Q: Which surface of the target does the binder cover?

A: The target is a bacterial SRPBCC family protein, and the binder, a nanobody, covers a stretch of beta strands and an adjoining loop, where charged and nonpolar side chains mingle. All structures and outcomes here are computed predictions, with nothing measured experimentally.

Q: The target sequence is: MRDFHITRQIGAPVEAAWSVLADIDHWPEWTKSVKRVESLSQQPYGVGSRVRVHQPRLRPAVWEVRDWQPSRRFVWQSGVPGLNIVADHVLEPNEHGCMAALHLRYDGPLGAVVGILGKRITTRYLAFEADGLKARAEAAQ

The starting binder is: DVQLQASGGGSVQAGGSLRLSCVASQNISIFFGMGWYRQVPGSQRERVALIIADRILYAGSVEGRFTISRDNAKNSIYLQMNNLKPEDSAVYYCRALNFRDYWGQGTQVTVSS

This is the structural model for those sequences.
Amino acid sequence: MRDFHITRQIGAPVEAAWSVLADIDHWPEWTKSVKRVESLSQQPYGVGSRVRVHQPRLRPAVWEVRDWQPSRRFVWQSGVPGLNIVADHVLEPNEHGCMAALHLRYDGPLGAVVGILGKRITTRYLAFEADGLKARAEAAQ
Amino acid sequence: DVQLQASGGGSVQAGGSLRLSCVASQNISIFFGMGWYRQVPGSQRERVALIIADRILYAGSVEGRFTISRDNAKNSIYLQMNNLKPEDSAVYYCRALNFRDYWGQGTQVTVSS
């Protein structure tokens, strides 16, 4: 198992959800999956931005933004030798606000092993992120 | 790189049906999302139907009339469009998501009164 997904319907406009999602420096305030972040690049955030992310029970990891589409999507990537981790954050506007869709993939020679052994923590942390984004974005309405 | 080729557009009278096809150059099982968007001149591209993370989203104006489906064996998705209305006239674009955003060339749908 290499791919993990979650979706949440957010009762807020896509711009409001993006304002929360794109504010990477304040992720620890709304997702239990992140303890602290350290920006390693000059702001504003965009393609090429690098961030060290500290998560409970995980080693700190540096993530680099690979795609940045305001109010729609961003993709960032991290890894170590033998393991590439890619995370996609999609916001789709709809009649009820927007739907957030989060997708994470473990690639490389170690990807399948890491995906199997890390299934529980990966699934839990995606849920923390999706639920936290929903709650924070809706509260700002 | 991924290429998407959309086809099946054409002209039809109101009440008629069309089926759009989008063929991907890679196995479509790798895509997190695939769907159809449409655009009329002077407007922004709007979502018509999207399969994303095992959910299906339809625009309210097409729900009950349009059905999106996929066939992994043919690396294709389809849009079955029934009971077409003049308001459905647009260029229809196929979209795919897999950590990147891919768009096909449009196919024109024209519905006459």
């Amino acid at each position: 198992m290499r791919d993990f997904h979650i979706t949440r319907q957010i009762g807020a406009p896509v711009e409001a959800a993006w304002s929360v999602l794109a504010d990477i420096d304040h992720w620890p305030e709304w997702t239990k999956s992140v303890k602290r972040v350290e920006s390693l690049s000059q702001q504003p955030y965009g393609v090429g931005s690098r961030v060290r992310v500290h998560q409970p029970r995980l080693r700190p990891a540096v993530w680099e933004v690979r795609d940045w589409q305001p109010s729609r999507r961003f993709v960032w990537q991290s890894g170590v030798p033998g393991l590439n981790i890619v995370a996609d954050h999609v916001l789709e506007p709809n009649e009820h606000g927007c739907m957030a869709a989060l997708h994470l993939r473990y690639d490389g020679p170690l990807g399948a092993v890491v995906g199997i052994l890390g299934k529980r923590i990966t699934t839990r942390y995606l849920a923390f992120e999706a639920d936290g984004l929903k709650a924070r974005a809706e509260a700002a309405q | 790189d991924v290429q998407l080729q959309a086809s099946g557009g054409g002209s039809v009278q109101a009440g008629g049906s069309l089926r759009l096809s989008c063929v991907a150059s890679q196995n479509i099982s790798i895509f997190f999302g695939m769907g159809w968007y449409r655009q009329v001149p002077g407007s922004q591209r709007e979502r018509v139907a999207l399969i994303i993370a095992d959910r299906i989203l339809y625009a309210g104006s097409v729900e009950g009339r349009f059905t999106i489906s996929r066939d992994n064996a043919k690396n294709s998705i389809y849009l079955q469009m029934n009971n077409l209305k003049p308001e459905d006239s647009a260029v229809y674009y196929c979209r795919a998501l897999n950590f990147r955003d891919y768009w096909g060339q449009g196919t024109q749908v024209t519905v006459s009164s």

Numbering runs sequentially along each chain, without an antibody scheme. What does the substitution Phe99Leu do? In the binder's CDR3, Phe99 packs against target Val75, Val86, Ala87, Asp88, His103 and Arg105, and its backbone hydrogen-bonds to Arg73 and Asp88.

A: The predicted effect is negative, so the start remains the working design. Leucine keeps only the Val86 contact, probably because it cannot span the patch as a flat ring does.

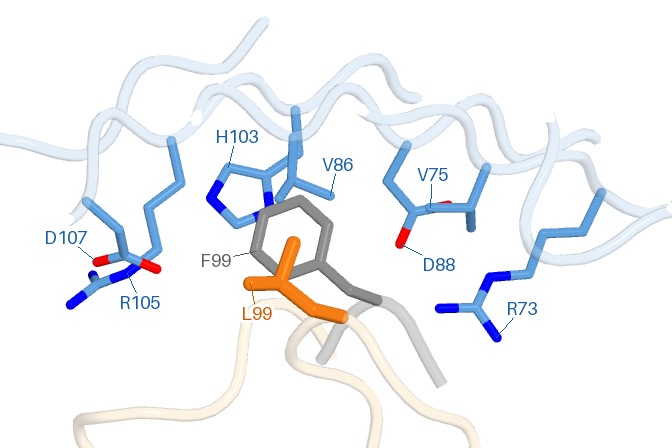
Phe99Leu near target Val86, Asp88 and His103, with the old side chain gray, the new one orange and target residues blue. Dashes in these pictures mark polar contacts in a single prediction; only those that persist from model to model count as bonds in the text.

Q: What about Leu50Tyr with Phe99Met? Leu50, in CDR2, rests against target Glu92, and Phe99 covers the patch around Val86.

A: This is a far poorer predicted binder and is dropped. It has no reliable modelled pose, so contacts cannot explain the loss, and neither substitution can be singled out.

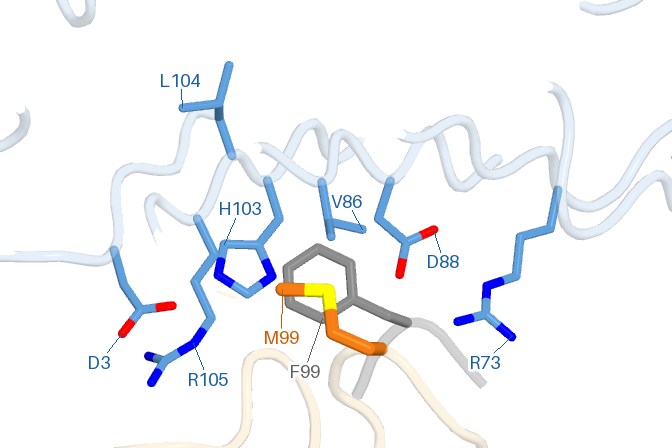
Phe99Met with target Val86, His103 and Arg105.

Q: Leu57, in CDR2, lies against target Glu92 and Met99. How does Leu57Glu fare?

A: Predicted binding is about the same, and leucine stays. Glutamate still touches Met99 and hydrogen-bonds to target Asn94, perhaps offsetting the lost Glu92 contact.

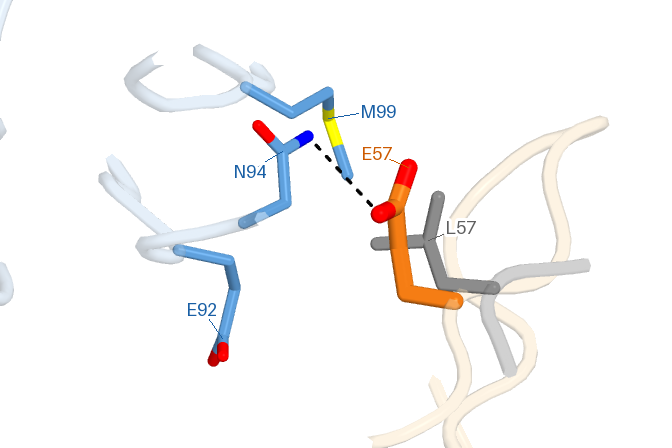
Leu57Glu with target Glu92, Asn94 and Met99.

Q: The next step pairs Ile52Leu and Arg55Lys in CDR2. Ile52 touches target Val90 and Ala101, and Arg55 leans on target Met99. What follows?

A: The predicted effect is positive, and both enter the working design. Leu52 keeps Ala101, while Lys55 only grazes target Thr7 and Met99. Elsewhere, binder Arg47 gains packing with target Glu92, and binder Phe99 with target Leu104. The binder may seat itself better, but the credit cannot be divided.

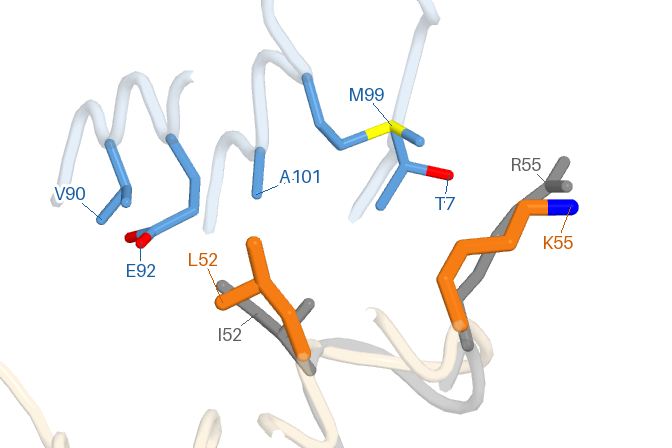
Ile52Leu and Arg55Lys with target Thr7, Val90, Met99 and Ala101.

Q: And Asp54Leu, where the CDR2 aspartate just brushes target Thr7?

A: The predicted effect is strongly negative, so aspartate stays. No trustworthy pose emerges. The light contact does not explain this; possibly the loop needs a polar residue here.

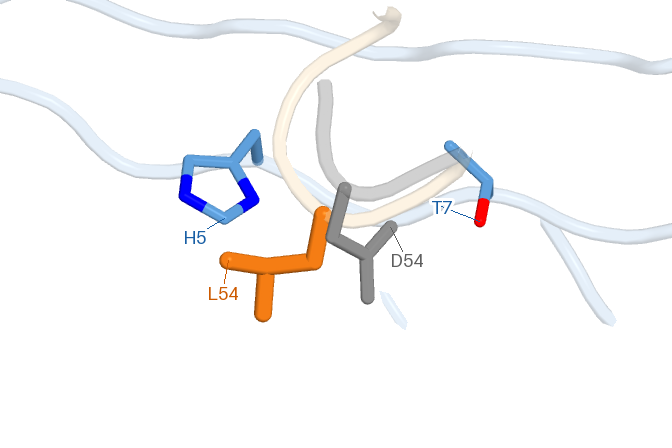
Asp54Leu with target His5 and Thr7.

Q: What does Phe99Tyr do? The ring now touches target Val86, Ala87, Asp88, His103, Leu104 and Arg105.

A: It gives a poorer predicted binder and is set aside. Tyrosine retains Val86, His103 and Arg105 but loses the other packing and the backbone hydrogen bonds to target Arg73 and Asp88. Its hydroxyl may be hard to accommodate.

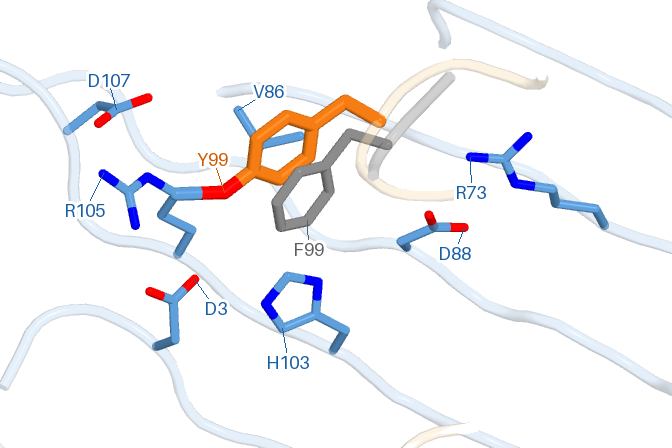
Phe99Tyr with target Val86, Asp88, His103 and Arg105.

Q: Ile30, in CDR1, has no lasting contact with the target. What comes of Ile30Arg?

A: A better predicted binder results, and Arg30 joins the working design. It forms a salt bridge with target Asp3 and a backbone hydrogen bond to target Arg105, to which binder Asn98 now also bonds. Reaching that acid plausibly outweighs the nearby positive charge of Arg105.

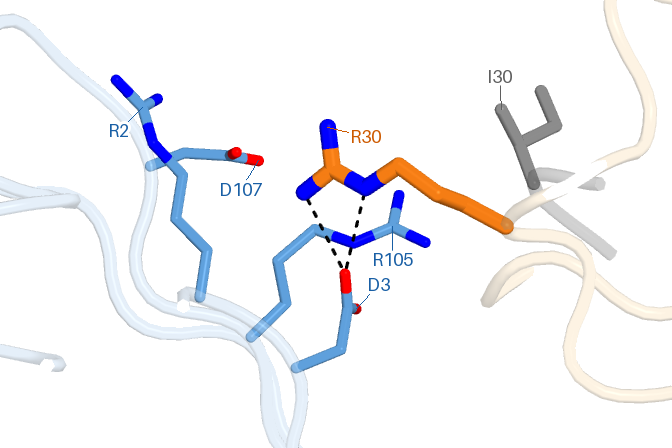
Ile30Arg with target Asp3, Arg105 and Asp107.

Q: Phe32, also in CDR1, packs against target His5, Val90, Ala101, Leu102 and His103. What about Phe32His?

A: The predicted effect is neutral, leaving the working design unchanged. Histidine touches target Asp88 and His103 and hydrogen-bonds to Asp88, which may compensate for the lost nonpolar packing.

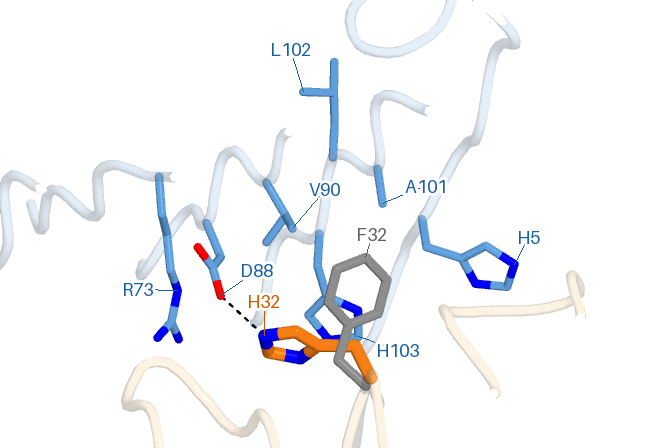
Phe32His with target His5, Asp88, Val90 and His103.

Q: How does Phe99Tyr fare with Arg30 present? Phe99 here covers target Val86, Ala87, Asp88, His103 and Arg105.

A: Again the predicted effect is negative, and phenylalanine stays. Tyrosine keeps the backbone hydrogen bond to target Arg73 this time but still loses Ala87 and Asp88, suggesting that poorer packing is the recurring cost.

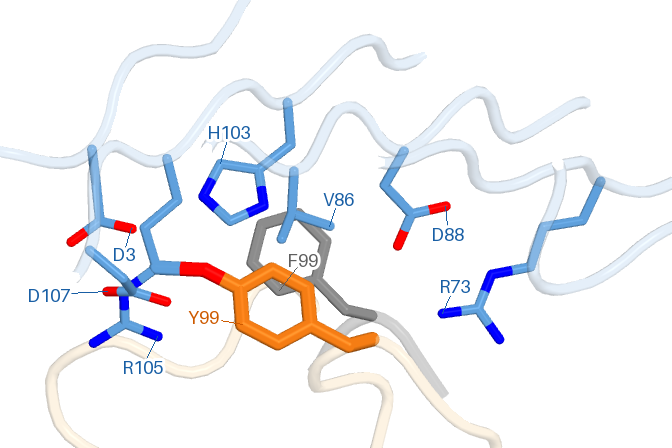
Phe99Tyr with target Arg73, Val86, Asp88 and His103.

Q: What happens with Phe32Thr, replacing the ring that lies on target His5, Val90, Ala101, Leu102 and His103?

A: This is a better predicted binder and becomes the working design. Threonine hydrogen-bonds to both target Asp88 and His103. Binder Arg30 adds a salt bridge to target Asp107, and binder Leu52 reaches target Glu92 and Met99. A small polar side chain may let its neighbours settle closer than either ring does.

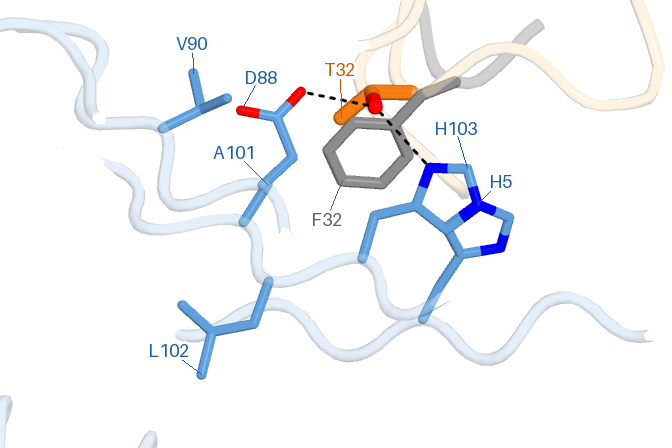
Phe32Thr with target Asp88, Val90 and His103.

Q: Another step combines Arg95Ser and Phe99Gln. Arg95, in CDR3, forms a salt bridge with target Glu92 but sits near target Arg73, while Phe99 spans its usual patch. What is the result?

A: Predicted binding is essentially unchanged, and neither is kept. Ser95 makes no stable contact, and Gln99 touches only target Val86. Relieved repulsion from Arg73 and new contacts from binder Arg30 might compensate, but the contacts leave this result largely unexplained.

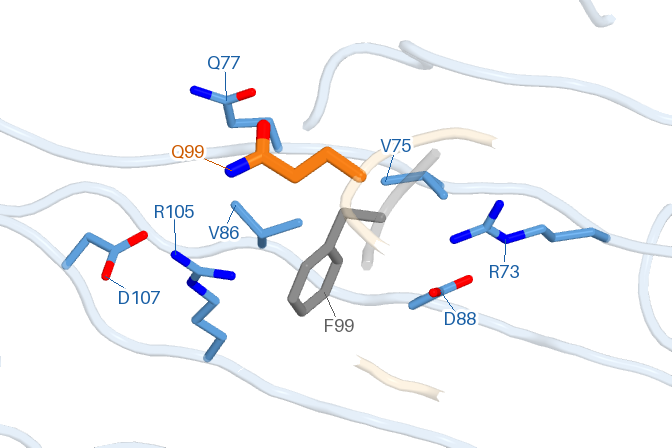
Phe99Gln with target Val75, Val86 and Asp88.

Q: The binder's Asp101, in CDR3, hydrogen-bonds to target Gln69 and forms a salt bridge with target Arg73. What does Asp101Tyr do?

A: The predicted effect is neutral, so aspartate remains. Tyrosine lies against Arg73, and binder Arg95 loses its salt bridge to target Glu92. Ring packing and new backbone hydrogen bonds elsewhere may balance the lost charge pairs.

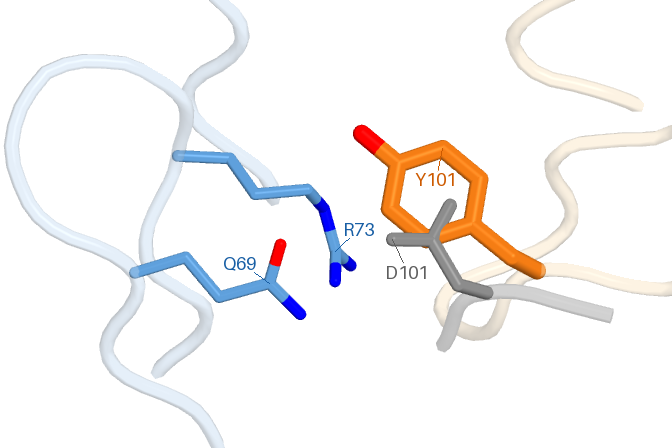
Asp101Tyr with target Gln69 and Arg73.

Q: And Leu52Asp with Phe99His? Leu52 touches target Glu92, Met99 and Ala101, and Phe99 lies across the Val86 patch.

A: The pair makes a far poorer predicted binder, without a dependable pose, and is discarded. An acid beside Glu92 could be repelled, and histidine could pack less well, but their effects are not separated.

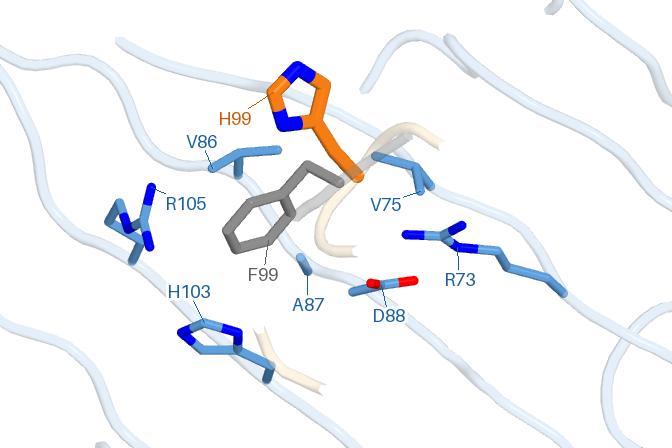
Phe99His, with the variant overlaid on the earlier design's pose, beside target Val86, Asp88 and His103.

Q: Binder Asp54 now hydrogen-bonds to target Thr7. What about Asp54Gln?

A: Predicted binding holds about level, and Asp54 stays. Glutamine has no persistent target contact, so that bond seems dispensable. Given the leucine result, polarity may matter more.

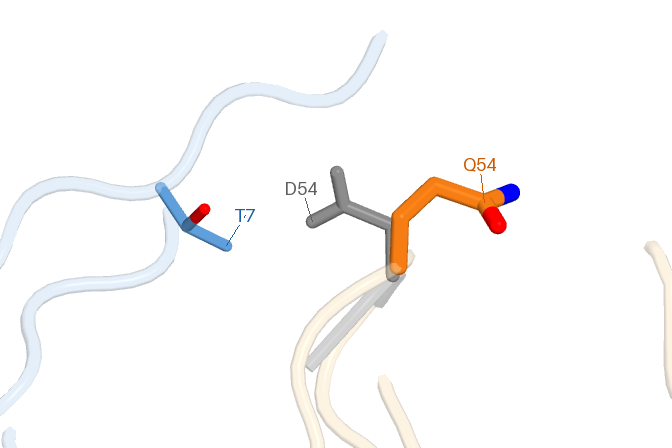
Asp54Gln with target Thr7.

Q: What comes of Arg30Phe with Phe99Ala? Arg30 forms salt bridges with target Asp3 and Asp107, and Phe99 fills the patch around target Val86.

A: The predicted effect is negative, and both are left out. Phe30 touches only target Arg105, while Ala99 skims target Asp67, Arg73 and Val75. Lost salt bridges and lost packing could each contribute.

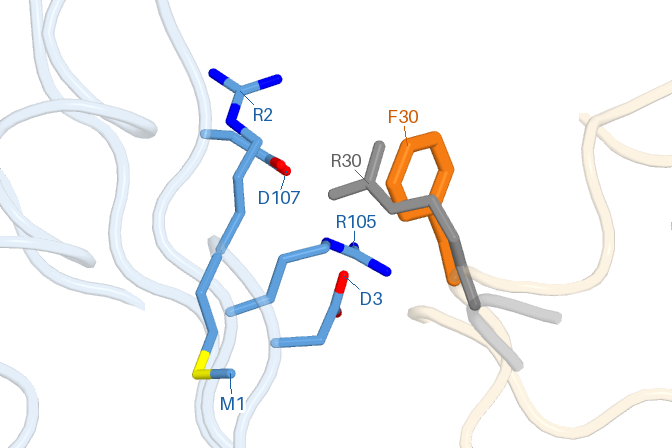
Arg30Phe with target Asp3, Arg105 and Asp107.

Q: Which design is best overall?

A: The one carrying Ile30Arg, Phe32Thr, Ile52Leu and Arg55Lys. It is a far better predicted binder than the start, with a confidently modelled interface.

Its sequence is: DVQLQASGGGSVQAGGSLRLSCVASQNISRFTGMGWYRQVPGSQRERVALILADKILYAGSVEGRFTISRDNAKNSIYLQMNNLKPEDSAVYYCRALNFRDYWGQGTQVTVSS

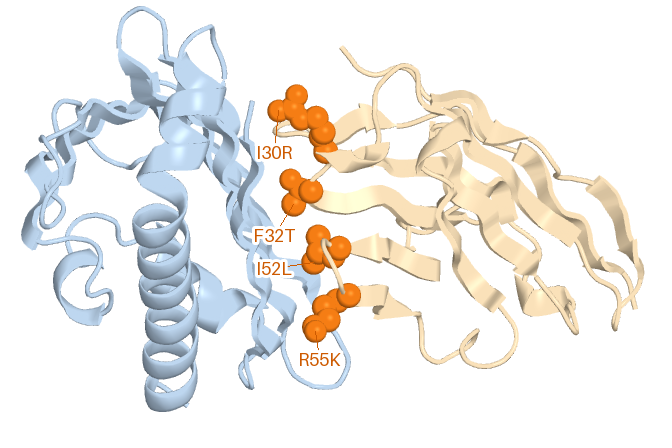
The final complex, with the target pale blue, the binder pale orange and side chains that differ from the start as orange spheres.

Q: What does this target want from a binder?

A: The predictions favor arginine at binder position 30, reaching target Asp3 and Asp107, and a small hydrogen-bonding residue at 32, facing target Asp88 and His103. They favor phenylalanine at 99 over the Val86 patch, although glutamine is tolerated alongside Ser95. Leu52 and Lys55 help as a pair near target Met99. Binder Arg47 and Arg95 pair with target Glu92, though neither is tested alone, and binder positions 57 and 101 accept some change.

The predictions disfavor leucine or tyrosine at 99 and leucine at 54, which seems best kept polar. The combinations Tyr50 with Met99, Asp52 with His99, and Phe30 with Ala99 in the binder are also best avoided.